The starting design is a 63-residue minibinder that lays its second and third helices across a largely helical surface of its target, a CBS domain-containing protein from Betaproteobacteria.

Target sequence: MSTVKTIIDKKTNTIFSVTSTEPVENVLKVMRDHRVRAVLVIDNGALTGIVSQGDCAIKVLLPHDNPAQVTVSKIMTSNPLTVTLSNTLDECMAIMVHKHIRHLPVVENNKVVGVVSIGDLVKNIIELQGSQIKFLETYIKGHGA

Starting binder sequence: DDDDDDDDDDEALFKEAKKYAKNHPKLMKILKLLYKAIKKLGLDGEDKELFKKFLKKVIKLGQ

Backbone model:
Amino acid sequence: MSTVKTIIDKKTNTIFSVTSTEPVENVLKVMRDHRVRAVLVIDNGALTGIVSQGDCAIKVLLPHDNPAQVTVSKIMTSNPLTVTLSNTLDECMAIMVHKHIRHLPVVENNKVVGVVSIGDLVKNIIELQGSQIKFLETYIKGHGA
Amino acid sequence: DDDDDDDDDDEALFKEAKKYAKNHPKLMKILKLLYKAIKKLGLDGEDKELFKKFLKKVIKLGQ
Repeated sequence: MSTVKTIIDKKTNTIFSVTSTEPVENVLKVMRDHRVRAVLVIDNGALTGIVSQGDCAIKVLLPHDNPAQVTVSKIMTSNPLTVTLSNTLDECMAIMVHKHIRHLPVVENNKVVGVVSIGDLVKNIIELQGSQIKFLETYIKGHGA
Repeated sequence: DDDDDDDDDDEALFKEAKKYAKNHPKLMKILKLLYKAIKKLGLDGEDKELFKKFLKKVIKLGQ
């Protein structure tokens, strides 16, 4: 049984964040410097939002706004859904599909410990099932008929 | 060319993989979840190819 902890343990778990009052330009710098597509918004140690690369493109670039003058709070997803380290990959996938979201912040004991993406889930679920399929293949062929 | 060009192939592969998975409830749950994710959220590039390889592996087990 695979959980979010499995994904978080494999990733370099540096948390990249901004505050809600910072300009969007700072989100873009974090994305550039750390090659991430989503940045958490943390105010006074509490998770308050998440900003995606798409938010920046659609909500700032498309309307020709100046990212130095638009605050993160204006484009962020406020109070995002979160999961814990003990959530299963299946549960996370179901949440993402049901809510039509591609990233979930991981919170444990009121502290952000990482982010999981839909790509992370798909890769890890398929890796785990590959091992199970190999086990089933051996069992089926062992029965012969 | 529509770059989503393999949609019919994915659906046919998924339906074929489900035949094997009928006797494997955990695998069936995973197959349905992955397929729904691809249809609703989109998976591109390596992730989509990984899913196709997975479906083909499941189908092979059913033979």

All structures and effects described here come from computation, not experiment.

On binder helix 2, Leu33, Leu34 and Leu41 cover a hydrophobic patch that includes target Met93, Val97, Ile118 and Val122. Leu43 joins them from the following loop, and helix 3 sets Phe54 against target Ile126 and Ile133. Binder Lys29 and Asp47 form salt bridges with target Asp90 and Lys123, respectively. Each variant is compared with the parent sequence, the best design so far.

The first variant combines F14Y, K26Y and K40I. Binder Phe14 and Lys26 have no lasting target contact, while Lys40 rests on target Val97. It outperforms the start in silico and becomes the parent sequence. Tyr14 stays off the interface, Tyr26 meets target Met1 and Gln129, and Ile40 reaches His100 as well as Val97. The added packing probably helps, though this variant cannot apportion the credit.

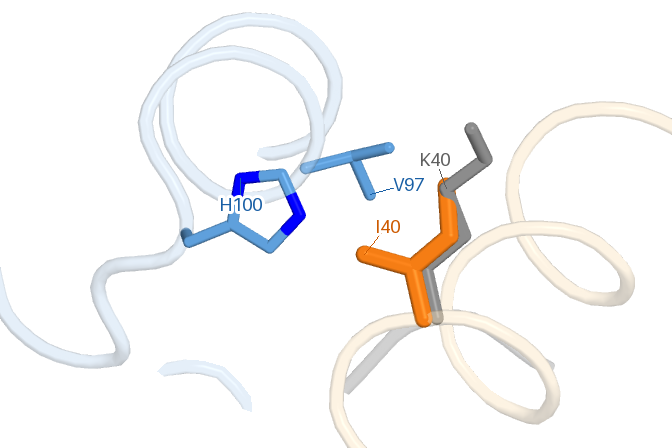
K40I, with the old side chain in gray, the new one in orange, and target Val97 and His100 in blue. Dashes in these pictures mark polar contacts in a single prediction; only those that persist from model to model count as bonds in the text.

K29T replaces the helix 2 lysine paired with target Asp90. By the model, this variant is less likely to bind. Thr29 has no steady partner, presumably because a short, neutral side chain cannot replace the salt bridge.

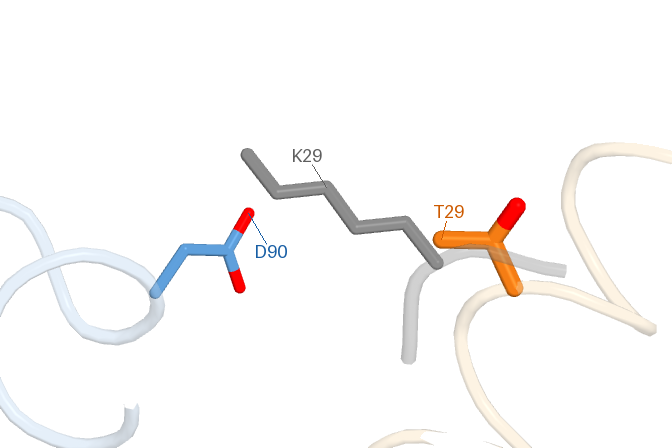
K29T beside target Asp90.

L50R changes a helix 3 leucine lying against target Lys123. Computed performance is about level, so the parent sequence stays. Arg50 still packs there despite the like charges, perhaps because its long aliphatic stem stands in for leucine.

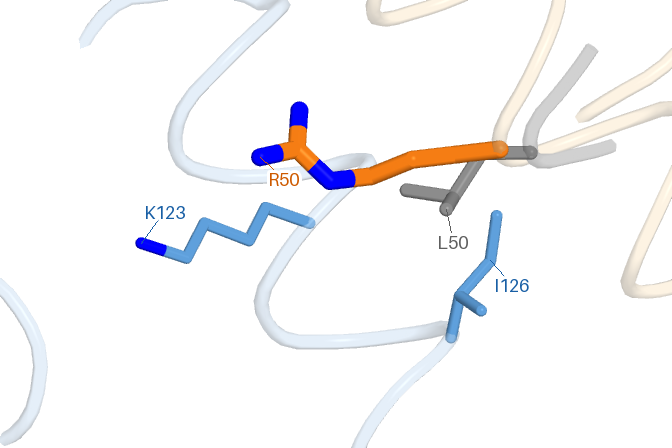
L50R with target Lys123 and Ile126.

Y26I and G42Q alter the tyrosine on target Met1 and Gln129 and a loop glycine that grazes target Arg102. The variant underperforms badly in silico. The model cannot place it reliably, so there are no new contacts to read. Losing either the aromatic ring or glycine's backbone freedom could be responsible.

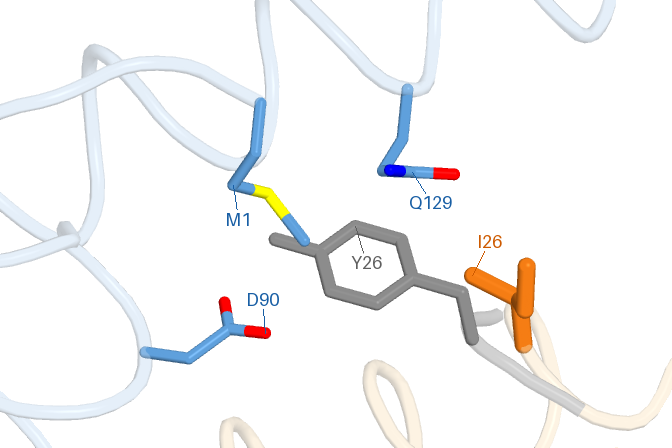
Y26I near target Met1, Asp90 and Gln129.

I30V shortens a helix 2 residue touching target Ile125 and Gln129, while L50M replaces the leucine on target Lys123. The model rates the pair less likely to bind. Val30 keeps only Gln129, and Met50 adds target Ile126. With packing both lost and gained, the cause is unclear.

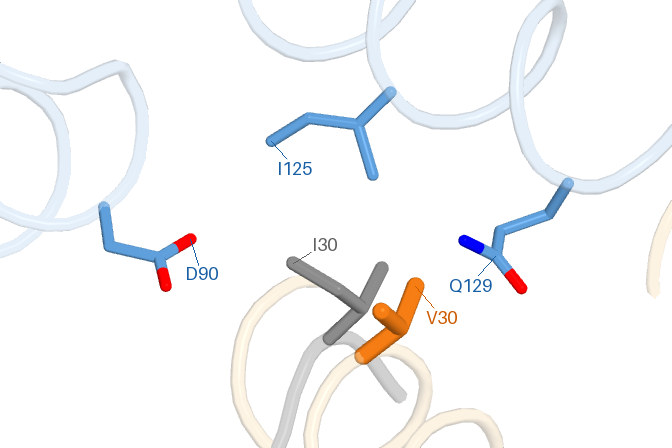
I30V with target Asp90, Ile125 and Gln129.

I40K restores lysine where isoleucine contacts target Val97 and His100. It underperforms the parent sequence in silico. Lys40 retains Val97 but loses His100, suggesting that a branched hydrophobic side chain suits this spot and contributed to the first gain.

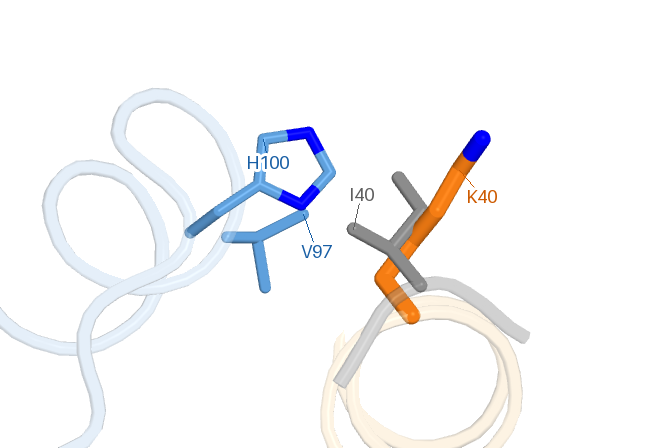
I40K next to target Val97 and His100.

Y26K comes with L41T. Binder Tyr26 contacts target Met1 and Gln129, while Leu41, at the end of helix 2, sits among target Met96, Val97, His100 and Ile118 and makes a backbone hydrogen bond to Arg102. Binding is much less likely by the model. No dependable complex emerges. Small, polar threonine probably fills the pocket poorly, but the loss of Tyr26 may also count.

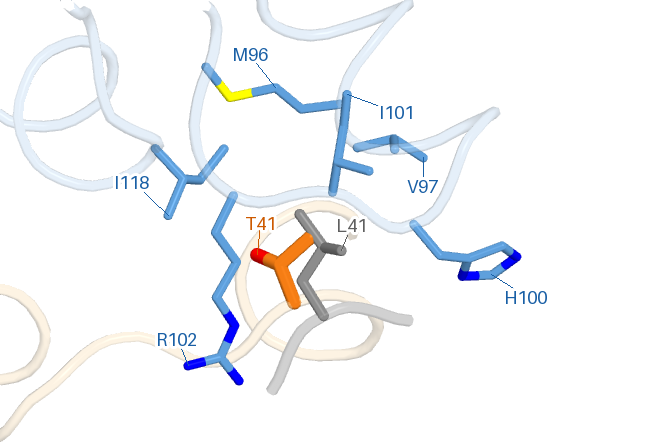
L41T among target Met96, Val97, His100, Ile101, Arg102 and Ile118.

G42E, F51L and Q63D replace residues that only brush target Arg102, Ile126 and Lys141, respectively. In silico, the variant falls far below the parent sequence. Its placement is uncertain, and such light contacts do not explain the drop. The binder's own loop or core may be disturbed.

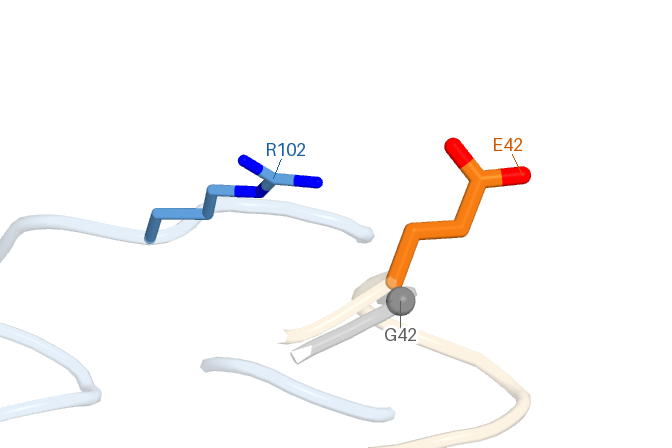
G42E beside target Arg102.

L27F, L43Q and E46K arrive together. Binder Leu27 skims target Gln129 and Ile133, Leu43 leans on target Ile118 and Val122, and Glu46 has no regular partner. The combination strongly underperforms in silico, with no trustworthy binding geometry. Polar glutamine on a hydrophobic patch is one plausible cause.

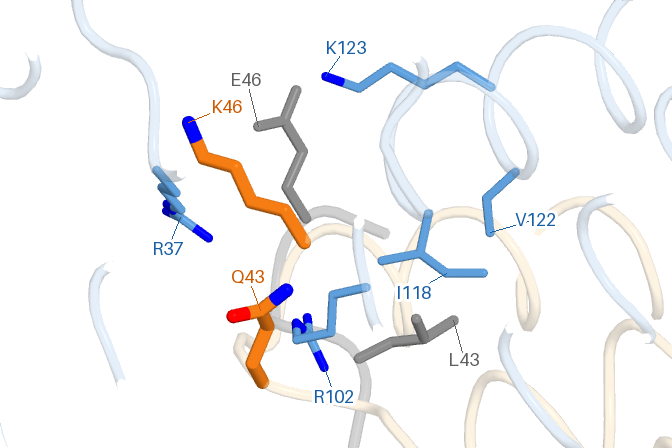
L43Q and E46K, laid onto the parent sequence's pose, with target Arg37, Arg102, Ile118, Val122 and Lys123.

E46R and F54Y, both on helix 3, change that same glutamate and the ring lying on target Ile126, Gln129 and Ile133. The model finds this variant far less likely to bind and cannot settle its position. Burying a tyrosine hydroxyl may be costly, although this variant and the previous one also share a charge reversal at position 46.

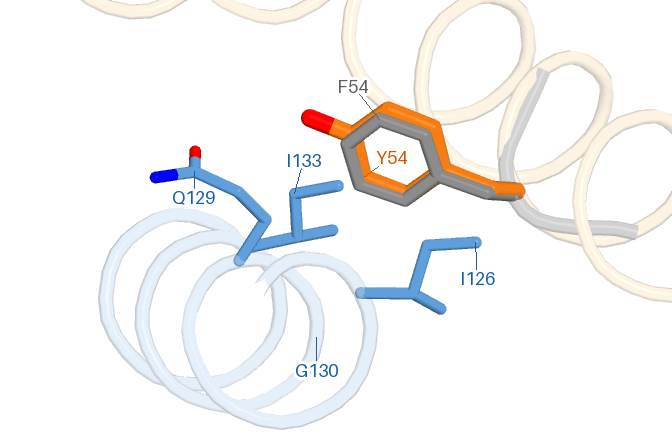
F54Y with target Ile126, Gln129, Gly130 and Ile133.

I40K is now paired with L61A. Binder Ile40 touches target Val97 and His100, and Leu61, late in helix 3, touches target Ile133 and Glu137. The variant roughly matches the parent sequence in silico and is not adopted. Lys40 only grazes its neighbors, and Ala61 keeps just Glu137. These contacts do not explain why the earlier cost of I40K disappears.

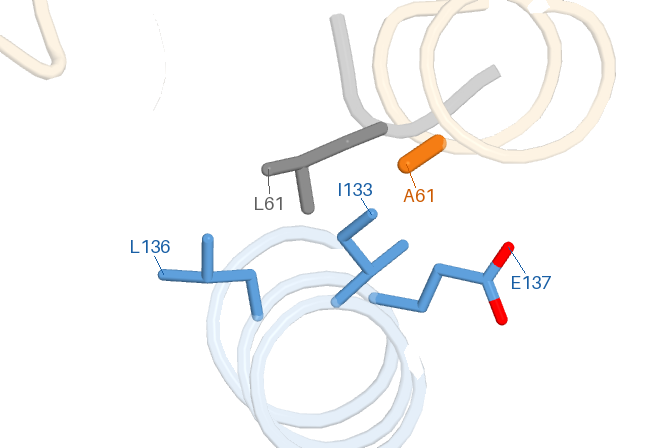
L61A near target Ile133, Leu136 and Glu137.

L41F enlarges the leucine seated among target Met96, Val97, His100 and Ile118. This variant is more likely to bind, by the model, and becomes the parent sequence. Phe41 keeps those contacts and the backbone hydrogen bond while adding packing against target Ile101 and Arg102. Elsewhere, binder Ala37 gains target Ile118 and binder Phe54 gains target Gly130, while Leu50 leaves target Lys123. The ring appears to fill the pocket more completely.

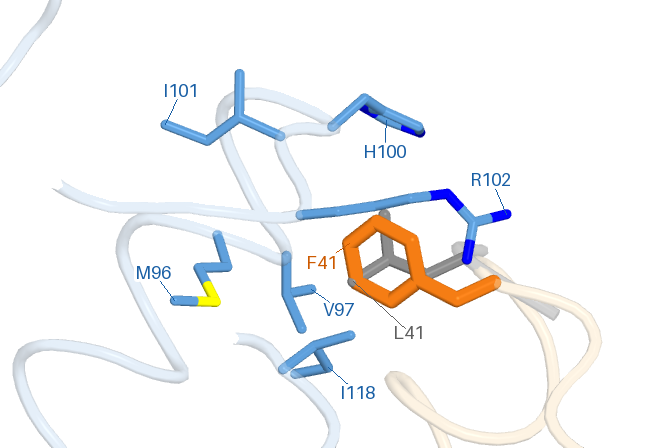
L41F among target Met96, Val97, His100, Ile101, Arg102 and Ile118.

L34K, A37G and K60R form one variant. Binder Leu34 covers target Met93, Val122, Ile125 and Ile126, Ala37 meets target Ile118, and Lys60 makes a salt bridge with target Glu137. It underperforms by a wide margin in silico, and no reliable arrangement is found. A buried charge at position 34 is a likely problem, and glycine may also loosen helix 2.

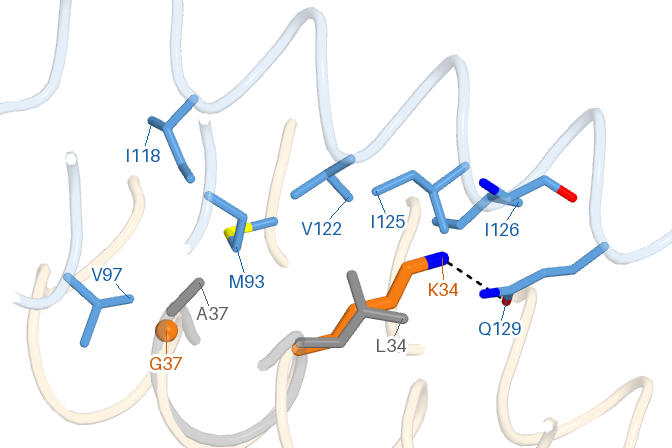
L34K and A37G facing target residues including Met93, Ile118, Val122, Ile125 and Ile126.

L43V trims the loop leucine resting on target Ile118. Modelled binding becomes far less likely. Val43 loses steady contact with the target, and binder Ala37 shifts from target Ile118 to Met93. Hydrophobicity alone seems insufficient here without leucine's reach.

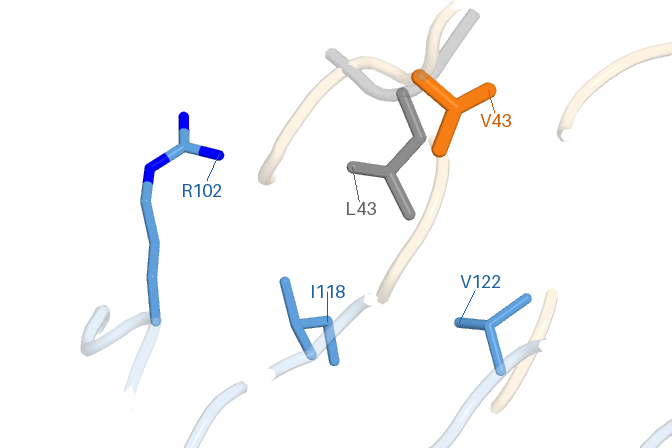
L43V with target Arg102, Ile118 and Val122.

L61A, on its own, shortens the leucine now touching target Ile133, Leu136 and Glu137. The model sees little change, and the parent sequence is retained. Ala61 has only faint contact with Ile133 and Glu137, while binder Tyr26 gains a hydrogen bond to target Asp90. This edge of the interface may contribute little, or adjustments elsewhere may compensate.

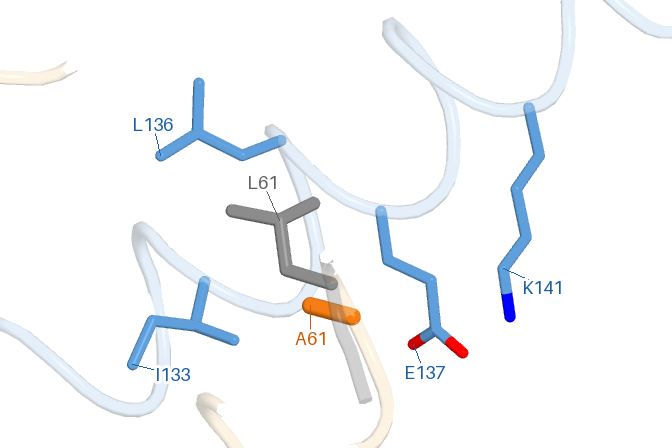
L61A with target Ile133, Leu136, Glu137 and Lys141.

I30V is combined with K57Q. Binder Ile30 contacts target Ile125 and Gln129, and Lys57 on helix 3 lightly touches target Gly130 and Ile133. The variant outperforms the parent sequence in silico and replaces it. Val30 keeps Ile125, and Gln57 remains peripheral, also brushing target Glu137. Binder Tyr26 gains packing and a hydrogen bond with target Asp90, and binder Asp47 regains its salt bridge with target Lys123. A subtle reseating may explain the gain. Since I30V also appeared in an underperforming variant, and neither replacement is tested alone, the credit stays with the pair.

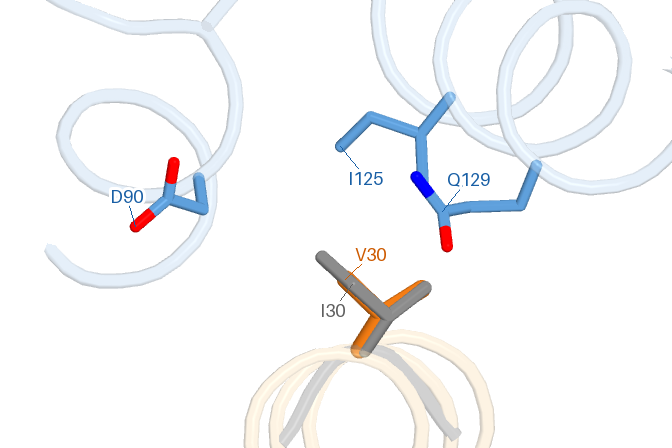
I30V near target Asp90, Ile125 and Gln129.

The best design carries F14Y, K26Y, I30V, K40I, L41F and K57Q. It far outperforms the start in silico, and its interface is predicted with confidence.

Final binder sequence: DDDDDDDDDDEALYKEAKKYAKNHPYLMKVLKLLYKAIKIFGLDGEDKELFKKFLKQVIKLGQ

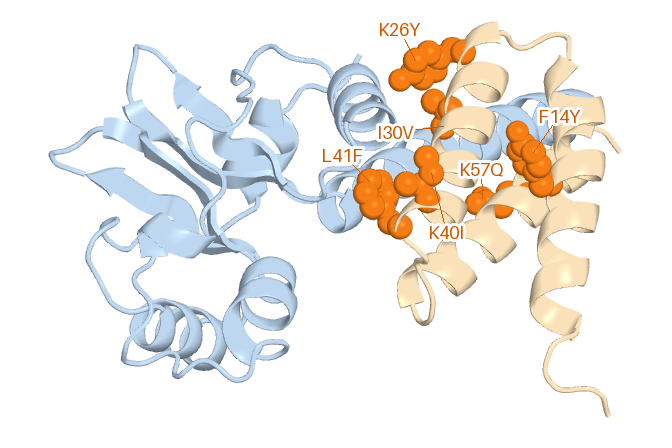
The final complex, with the target in pale blue, the binder in pale orange, and side chains that differ from the start as orange spheres.

Against this target, the predictions favor a closely fitted hydrophobic center flanked by polar pairings. Single replacements give the clearest support to an aromatic ring at binder position 41, leucine's reach at 43 toward target Ile118, and a lysine at 29 for target Asp90. Isoleucine is preferred to lysine at 40, though not in every background. Binder Tyr26, Leu33, Leu34 and Phe54 extend the packing and Asp47 pairs with target Lys123, but their individual contributions are not isolated. Position 50 tolerates arginine, and 61 tolerates alanine.

The predictions disfavor shortening Leu43 or removing the Lys29 salt bridge. More tentatively, because the evidence comes from combined replacements, they argue against polar or charged side chains at binder positions 34, 41 and 43, a hydroxyl on Phe54, a positive charge at 46, and replacing Tyr26 or Gly42.